Minibinder variants against an FCD domain-containing protein

The target was an FCD domain-containing protein from Lactobacillus crispatus.

Target sequence: MTLAELKDNYDLRSLLESYALEKNFPNLDPQLANDYGIKFQEILAKHDWQAYLKLDELFHVFLTENTGNPTLQRTIDLLRTQTNRMRYAIVDNDRCMKSSVQEIMDIISAVEKKDILLASNALKKHIKNVYDWEQQFLQK

Starting binder sequence: SEEEREALAQFLKDLVLIFERLLDDFPKLDNENLEDIIKISDAVAAAFPDAKLTPEEIREKRRILKRVKKRAREVIKARQ

Here is the predicted structure of the unmutated complex.
Amino acid sequence: MTLAELKDNYDLRSLLESYALEKNFPNLDPQLANDYGIKFQEILAKHDWQAYLKLDELFHVFLTENTGNPTLQRTIDLLRTQTNRMRYAIVDNDRCMKSSVQEIMDIISAVEKKDILLASNALKKHIKNVYDWEQQFLQK
Amino acid sequence: SEEEREALAQFLKDLVLIFERLLDDFPKLDNENLEDIIKISDAVAAAFPDAKLTPEEIREKRRILKRVKKRAREVIKARQ
Repeated sequence: MTLAELKDNYDLRSLLESYALEKNFPNLDPQLANDYGIKFQEILAKHDWQAYLKLDELFHVFLTENTGNPTLQRTIDLLRTQTNRMRYAIVDNDRCMKSSVQEIMDIISAVEKKDILLASNALKKHIKNVYDWEQQFLQK
Repeated sequence: SEEEREALAQFLKDLVLIFERLLDDFPKLDNENLEDIIKISDAVAAAFPDAKLTPEEIREKRRILKRVKKRAREVIKARQ
């Protein structure tokens, strides 16, 4: 995957995932979002990168899954799968995980406040920050 | 590989379909999102030769993407 392909992937993810989150927002249970937050903090404390990657995948599905648009969901899943190899290759995963968990907690906070625009913007910011982590390792 | 060309074809067709279904929502999107849709539409069209698509499929998808870009530009212009 080239740097340009990575950027194109993350631009699409930002657009499509934030749209899907907005459509799915009435379906989100704030208590379940809180439960995810507790699990993310436990995983961060254990420094368990592999567990973090698995929970992150489940959380992103939770945010976007009930849009009534199966094509949208299939496309988002494919885009995430295309970049999963890059995430497994991140060497400084502890710093990445600490940064990412904070961004995820911002999304969870917005869901608990029932603030659609805040949640969507927090997700876009998180996706951009993940891109920034991954592109740094491609430039070498 | 032939498998990569087939996977690319399905991915590009799905994106065209998503953008076509989003057309009614374009007035609800901010200008940054609309500009991204235009940019992505151009990238999708540029990728058609690399995908396992027939010339007829390519012509049809290009027509849809032209309509998508036209609508996005109209919405942006209307806000000026």

All structures and the effects of all swaps were inferred from a model's predictions, and none was measured.

The first step, Ile40Met on the binder's second helix, raised computed binding. Isoleucine had rested against target Leu12 alone, whereas methionine also reached target Asp11 and Leu15, although binder Phe19 lost its contact with target Leu15. A flexible, unbranched side chain may have fitted this surface more easily. Met40 was kept.

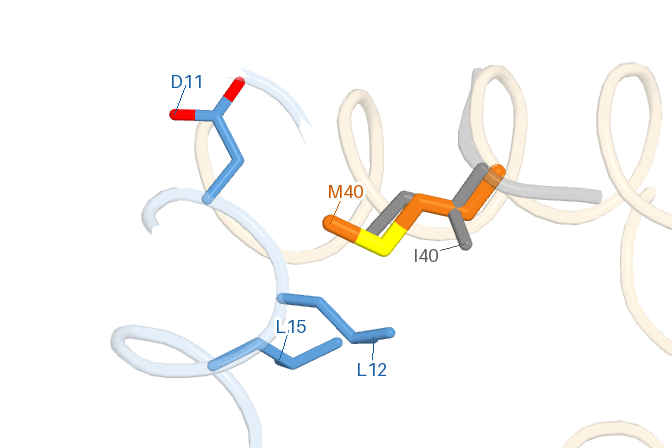
Ile40Met, with the old side chain in gray, the new one in orange, and target Asp11, Leu12 and Leu15 in blue. Here and below, any dashes link polar atoms that lie close in one sampled model; a bond that most other predictions lack is treated as absent in the text.

Asp36Leu, one turn earlier on that helix, was computed to be favorable. The aspartate had held its negative charge close to target Asp11. Leucine packed against that residue and target Leu15, while binder Met40 gave up its Asp11 contact. Relief of repulsion and added nonpolar contact could both have contributed. Leu36 was carried forward.

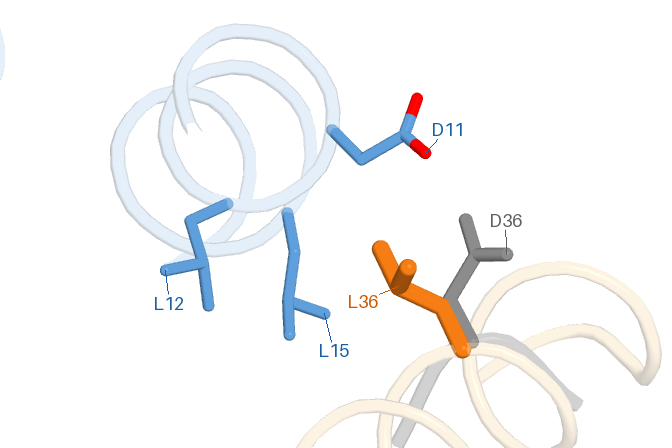
Asp36Leu beside target Asp11, Leu12 and Leu15.

With Ile18Met, on the binder's first helix, computed binding went down. Isoleucine had nestled among target Thr71, Leu72 and Thr75. Methionine kept Leu72 and reached target Leu16 but left both threonines, which suggested that the compact, branched shape suited this spot better. Ile18 stayed.

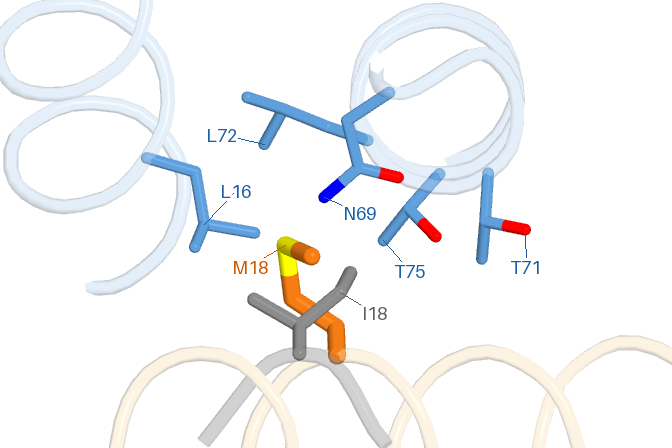
Ile18Met with target Leu16, Asn69, Thr71, Leu72 and Thr75.

Asp14Lys, also on the first helix, was expected to hurt greatly and was dropped. Aspartate had touched target Thr71 and formed a salt bridge with target Arg74. The model could not place the variant reliably, so its contacts were unknown, but a positive charge facing the arginine was a plausible cause.

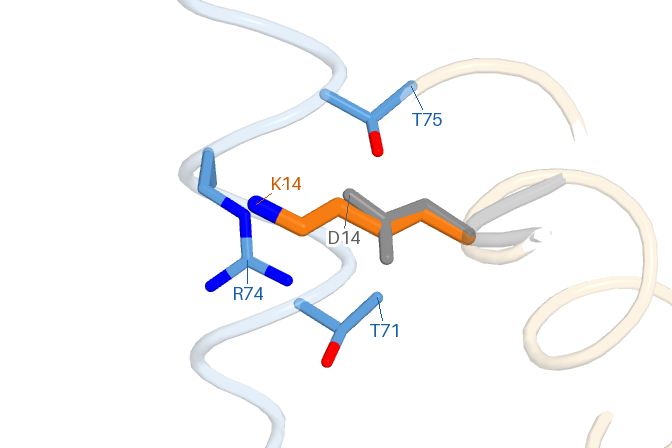
Asp14Lys laid onto the earlier design's pose, near target Thr71, Arg74 and Thr75.

The next step, Leu17Glu, made the design far more likely to bind, by the model. Leucine on the first helix had simply leaned on target Thr71. Glutamate preserved that contact and added a hydrogen bond to the threonine, whose hydroxyl may have favored a polar neighbor. Glu17 joined Leu36 and Met40 in the best design so far.

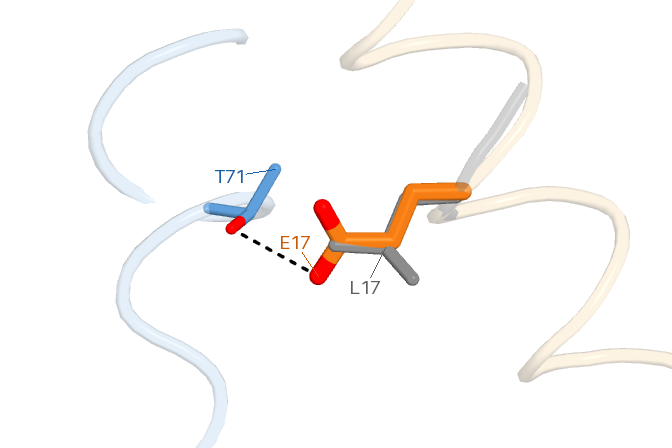
Leu17Glu next to target Thr71.

Met40Ile, a return to the starting residue, was inferior by the score. In this background methionine lay against target Asp8 and Leu12, and isoleucine reached only Leu12. The result agreed with the first step, and Met40 remained.

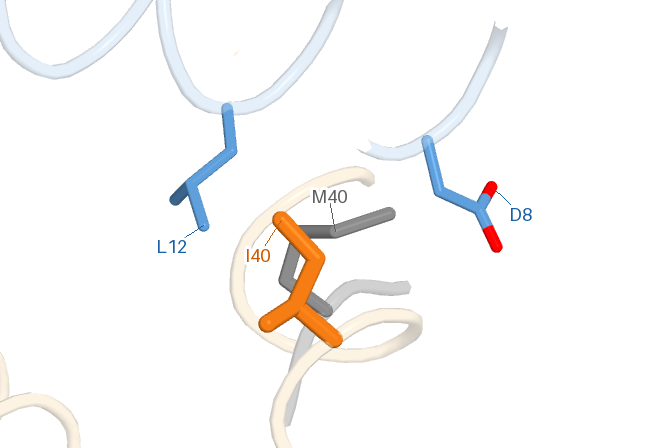
Met40Ile with target Asp8 and Leu12.

Computed binding fell sharply with Asp14Pro. Proline only grazed target Thr71 and Thr75 and made no salt bridge to Arg74, and binder Glu17 lost both its hydrogen bond and its packing with Thr71. Because proline lacks a backbone amide hydrogen, it may have disturbed the helix as well as removing the charge. The swap was discarded.

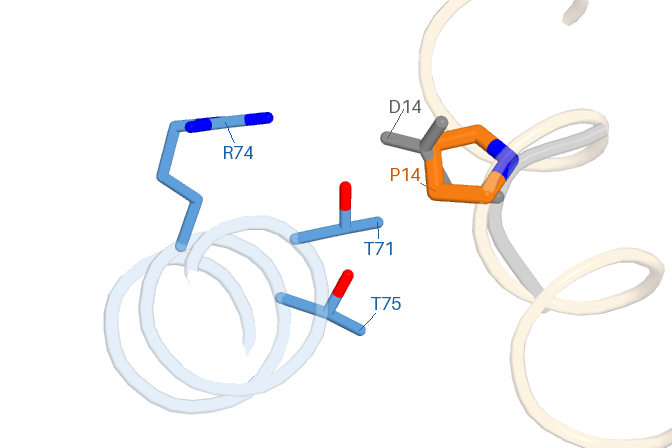
Asp14Pro near target Thr71, Arg74 and Thr75.

Ile18Gln was computed to be strongly unfavorable. Glutamine still touched target Leu72 and made a hydrogen bond to target Asn69, but it lost the two threonines. Elsewhere, binder Phe19 and Leu29 gained contacts with target Leu12 and Leu15, and binder Lys39 no longer sat near the like charge of target Lys7. Binder Asp25 and Asp30, however, lost their salt bridges to target Lys23 and Lys124. A polar amide probably suited this largely nonpolar spot poorly, and Ile18 was retained.

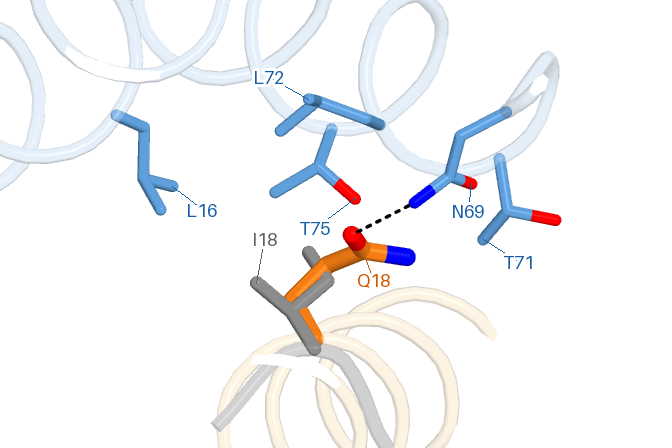
Ile18Gln among target Leu16, Asn69, Thr71, Leu72 and Thr75.

Leu36Phe left the design less likely to bind, by the model. The ring kept leucine's contacts with target Asp11 and Leu15 and added Leu12. Meanwhile the salt bridge from binder Asp30 to target Lys124 disappeared, and binder Lys39 was no longer close to target Lys7. The extra bulk may have shifted the second helix at a cost that the added contact did not repay. Leu36 stayed.

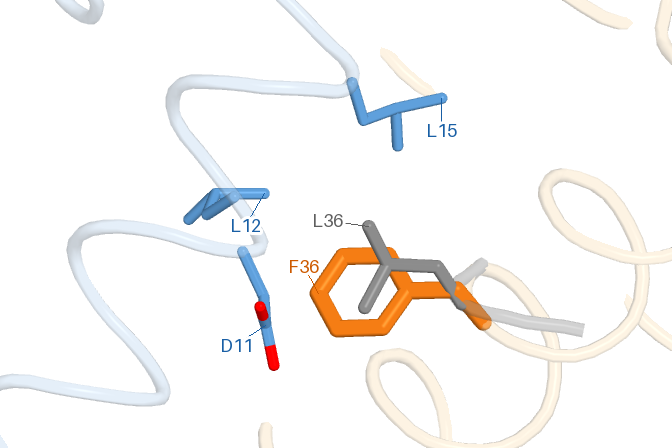
Leu36Phe against target Asp11, Leu12 and Leu15.

After Glu17Tyr, computed binding was about the same. Tyrosine lay against target Thr71 without the hydrogen bond, and binder Arg21 lost its hydrogen bond and packing with target Asn69. The bond to Thr71 therefore seemed dispensable, and the contacts did not explain how tyrosine made up for these losses. The best design so far kept Glu17.

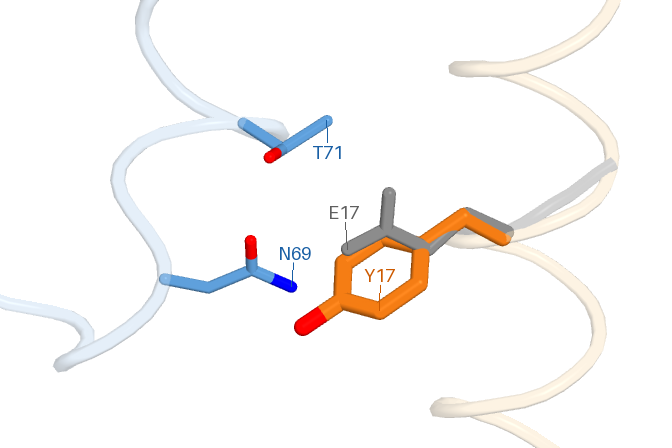
Glu17Tyr with target Asn69 and Thr71.

Asp14Gln was far inferior by the score and was set aside. Glutamine maintained the contact with target Thr71, but its neutral amide could not form the salt bridge to Arg74. So large a loss from a fairly mild swap pointed to the negative charge as the important feature.

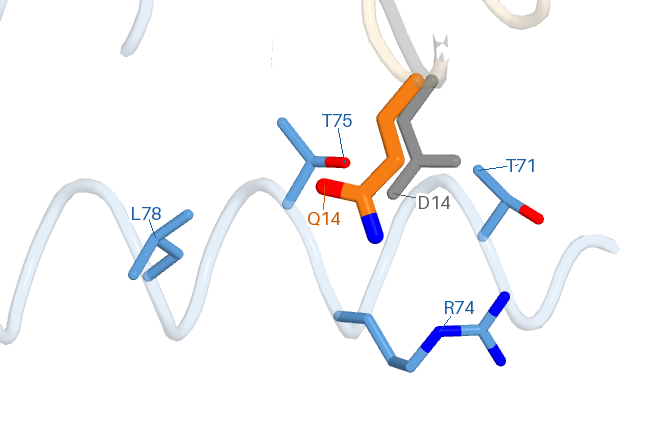
Asp14Gln beside target Thr71, Arg74, Thr75 and Leu78.

Leu22Met, further along the first helix, was expected to help. Both side chains rested on target Tyr19, and the only new interaction was a hydrogen bond from binder Asn33 to target Ser18. Methionine's flexible, sulfur-containing chain often sits well on aromatic rings and may have let the helices settle a little differently. Met22 was carried forward.

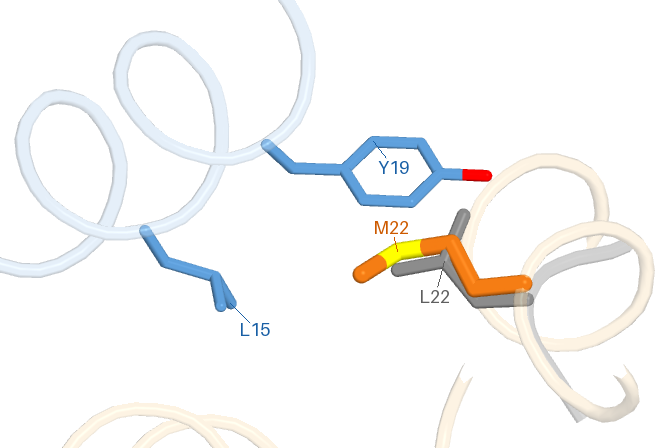
Leu22Met near target Leu15 and Tyr19.

Leu15Val on the binder's first helix was computed to be roughly neutral. Leucine had packed against target Leu12, while the shorter valine only brushed target Leu12 and Thr75. Binder Phe19 picked up a contact with Leu12, which may have compensated. The swap was not kept.

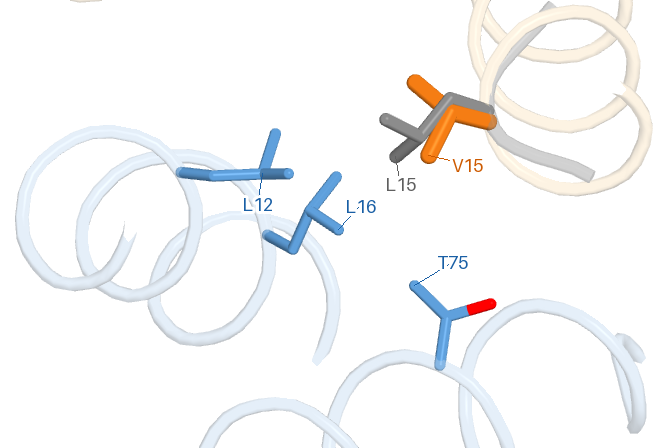
Binder Leu15Val with target Leu12, Leu16 and Thr75.

Computed binding held about steady with Asp14Glu. Glutamate reproduced both the contact with target Thr71 and the salt bridge to Arg74. Set beside the lysine, proline and glutamine variants, this suggested that the position needed an acid but could tolerate a longer one. Asp14 remained.

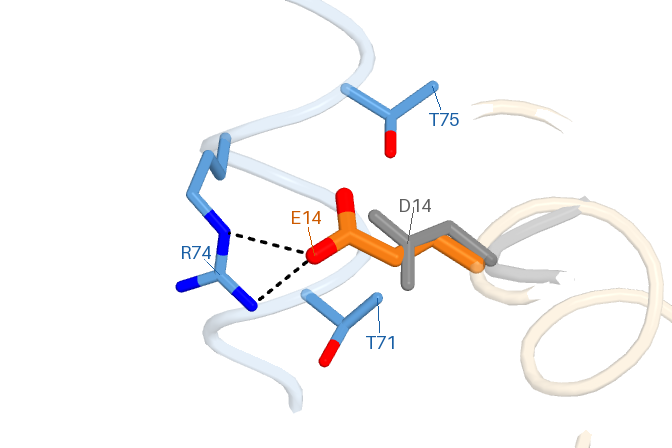
Asp14Glu facing target Thr71, Arg74 and Thr75.

Leu29Pro, in the loop between the binder's first two helices, left the design about as likely to bind, by the model. Leucine had touched target Tyr19, whereas proline had no consistent partner. Binder Asp25 also stopped packing against Tyr19, and binder Arg21 let go of target Asn69. New contacts from binder Phe19 to target Leu12 and from binder Met22 to target Leu15 perhaps offset these losses. Leu29 was retained.

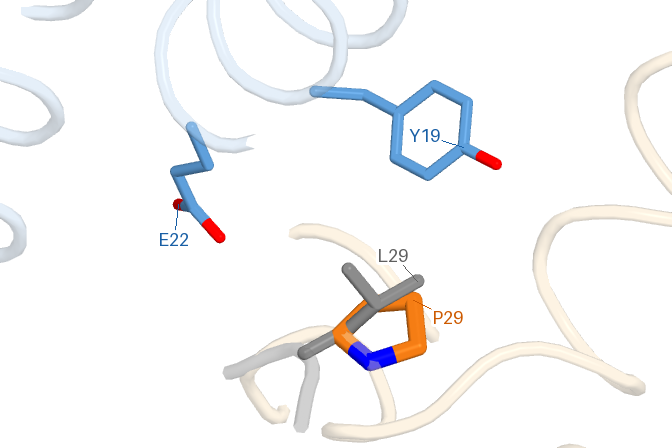
Leu29Pro near target Tyr19 and Glu22.

Met40Asn was about level with the best design so far by the score. Methionine here touched only target Leu12, and asparagine did the same. Since a smaller polar residue served as well, methionine's advantage over isoleucine may have owed less to nonpolar reach than to the absence of a branch next to the backbone. Met40 stayed.

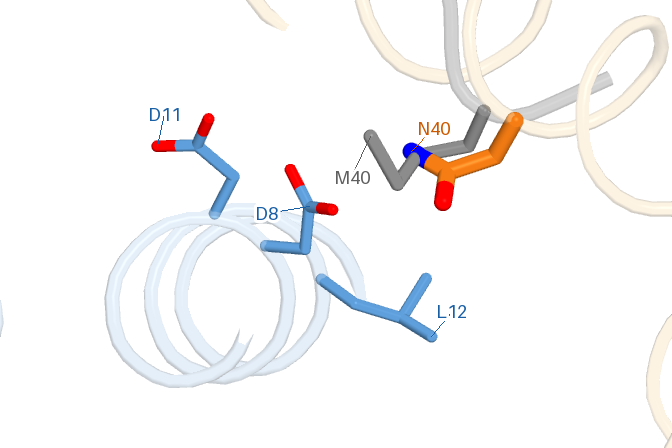
Met40Asn with target Asp8, Asp11 and Leu12.

Ile37Tyr, on the second helix, sent computed binding steeply down and was rejected. Tyrosine touched target Leu15 as isoleucine had, but binder Phe19 lost its contact with that leucine. The salt bridge from binder Glu32 to target Lys124 and the hydrogen bond from binder Asn33 to target Ser18 also went. The large ring probably crowded its neighbors out of position.

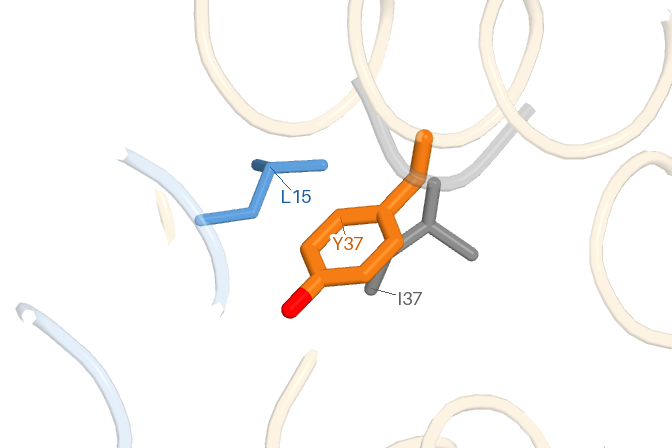
Ile37Tyr beside target Leu15.

The best design overall was Leu17Glu + Leu22Met + Asp36Leu + Ile40Met. It was far superior to the start by the score, and its interface was predicted with confidence.

Final binder sequence: SEEEREALAQFLKDLVEIFERMLDDFPKLDNENLELIIKMSDAVAAAFPDAKLTPEEIREKRRILKRVKKRAREVIKARQ

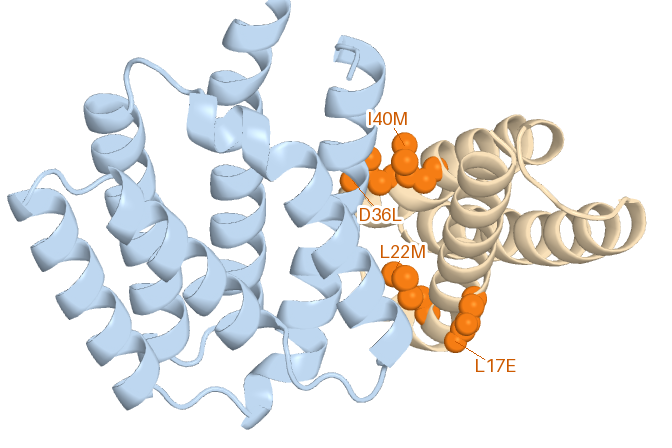
The whole final complex, with the target in pale blue, the binder in pale orange, and side chains that differ from the start as orange spheres.

On the binder's first helix, the predictions favored an acid at position 14, either Asp or Glu, to pair with target Arg74, and isoleucine at 18 to fit against target Thr71, Leu72 and Thr75. At 17, glutamate was much preferred to leucine beside target Thr71, with tyrosine doing about as well. At 22, methionine was preferred to leucine on target Tyr19.

On the second helix, they favored medium-sized aliphatic residues against target Leu15, namely leucine at 36 and isoleucine at 37, along with methionine or asparagine at 40 over target Leu12. Binder positions 15 and 29 each tolerated the one replacement tried. The predictions argued against losing the negative charge at 14, methionine or glutamine at 18, aspartate at 36 next to target Asp11, isoleucine at 40, and bulky aromatic rings at 36 or 37.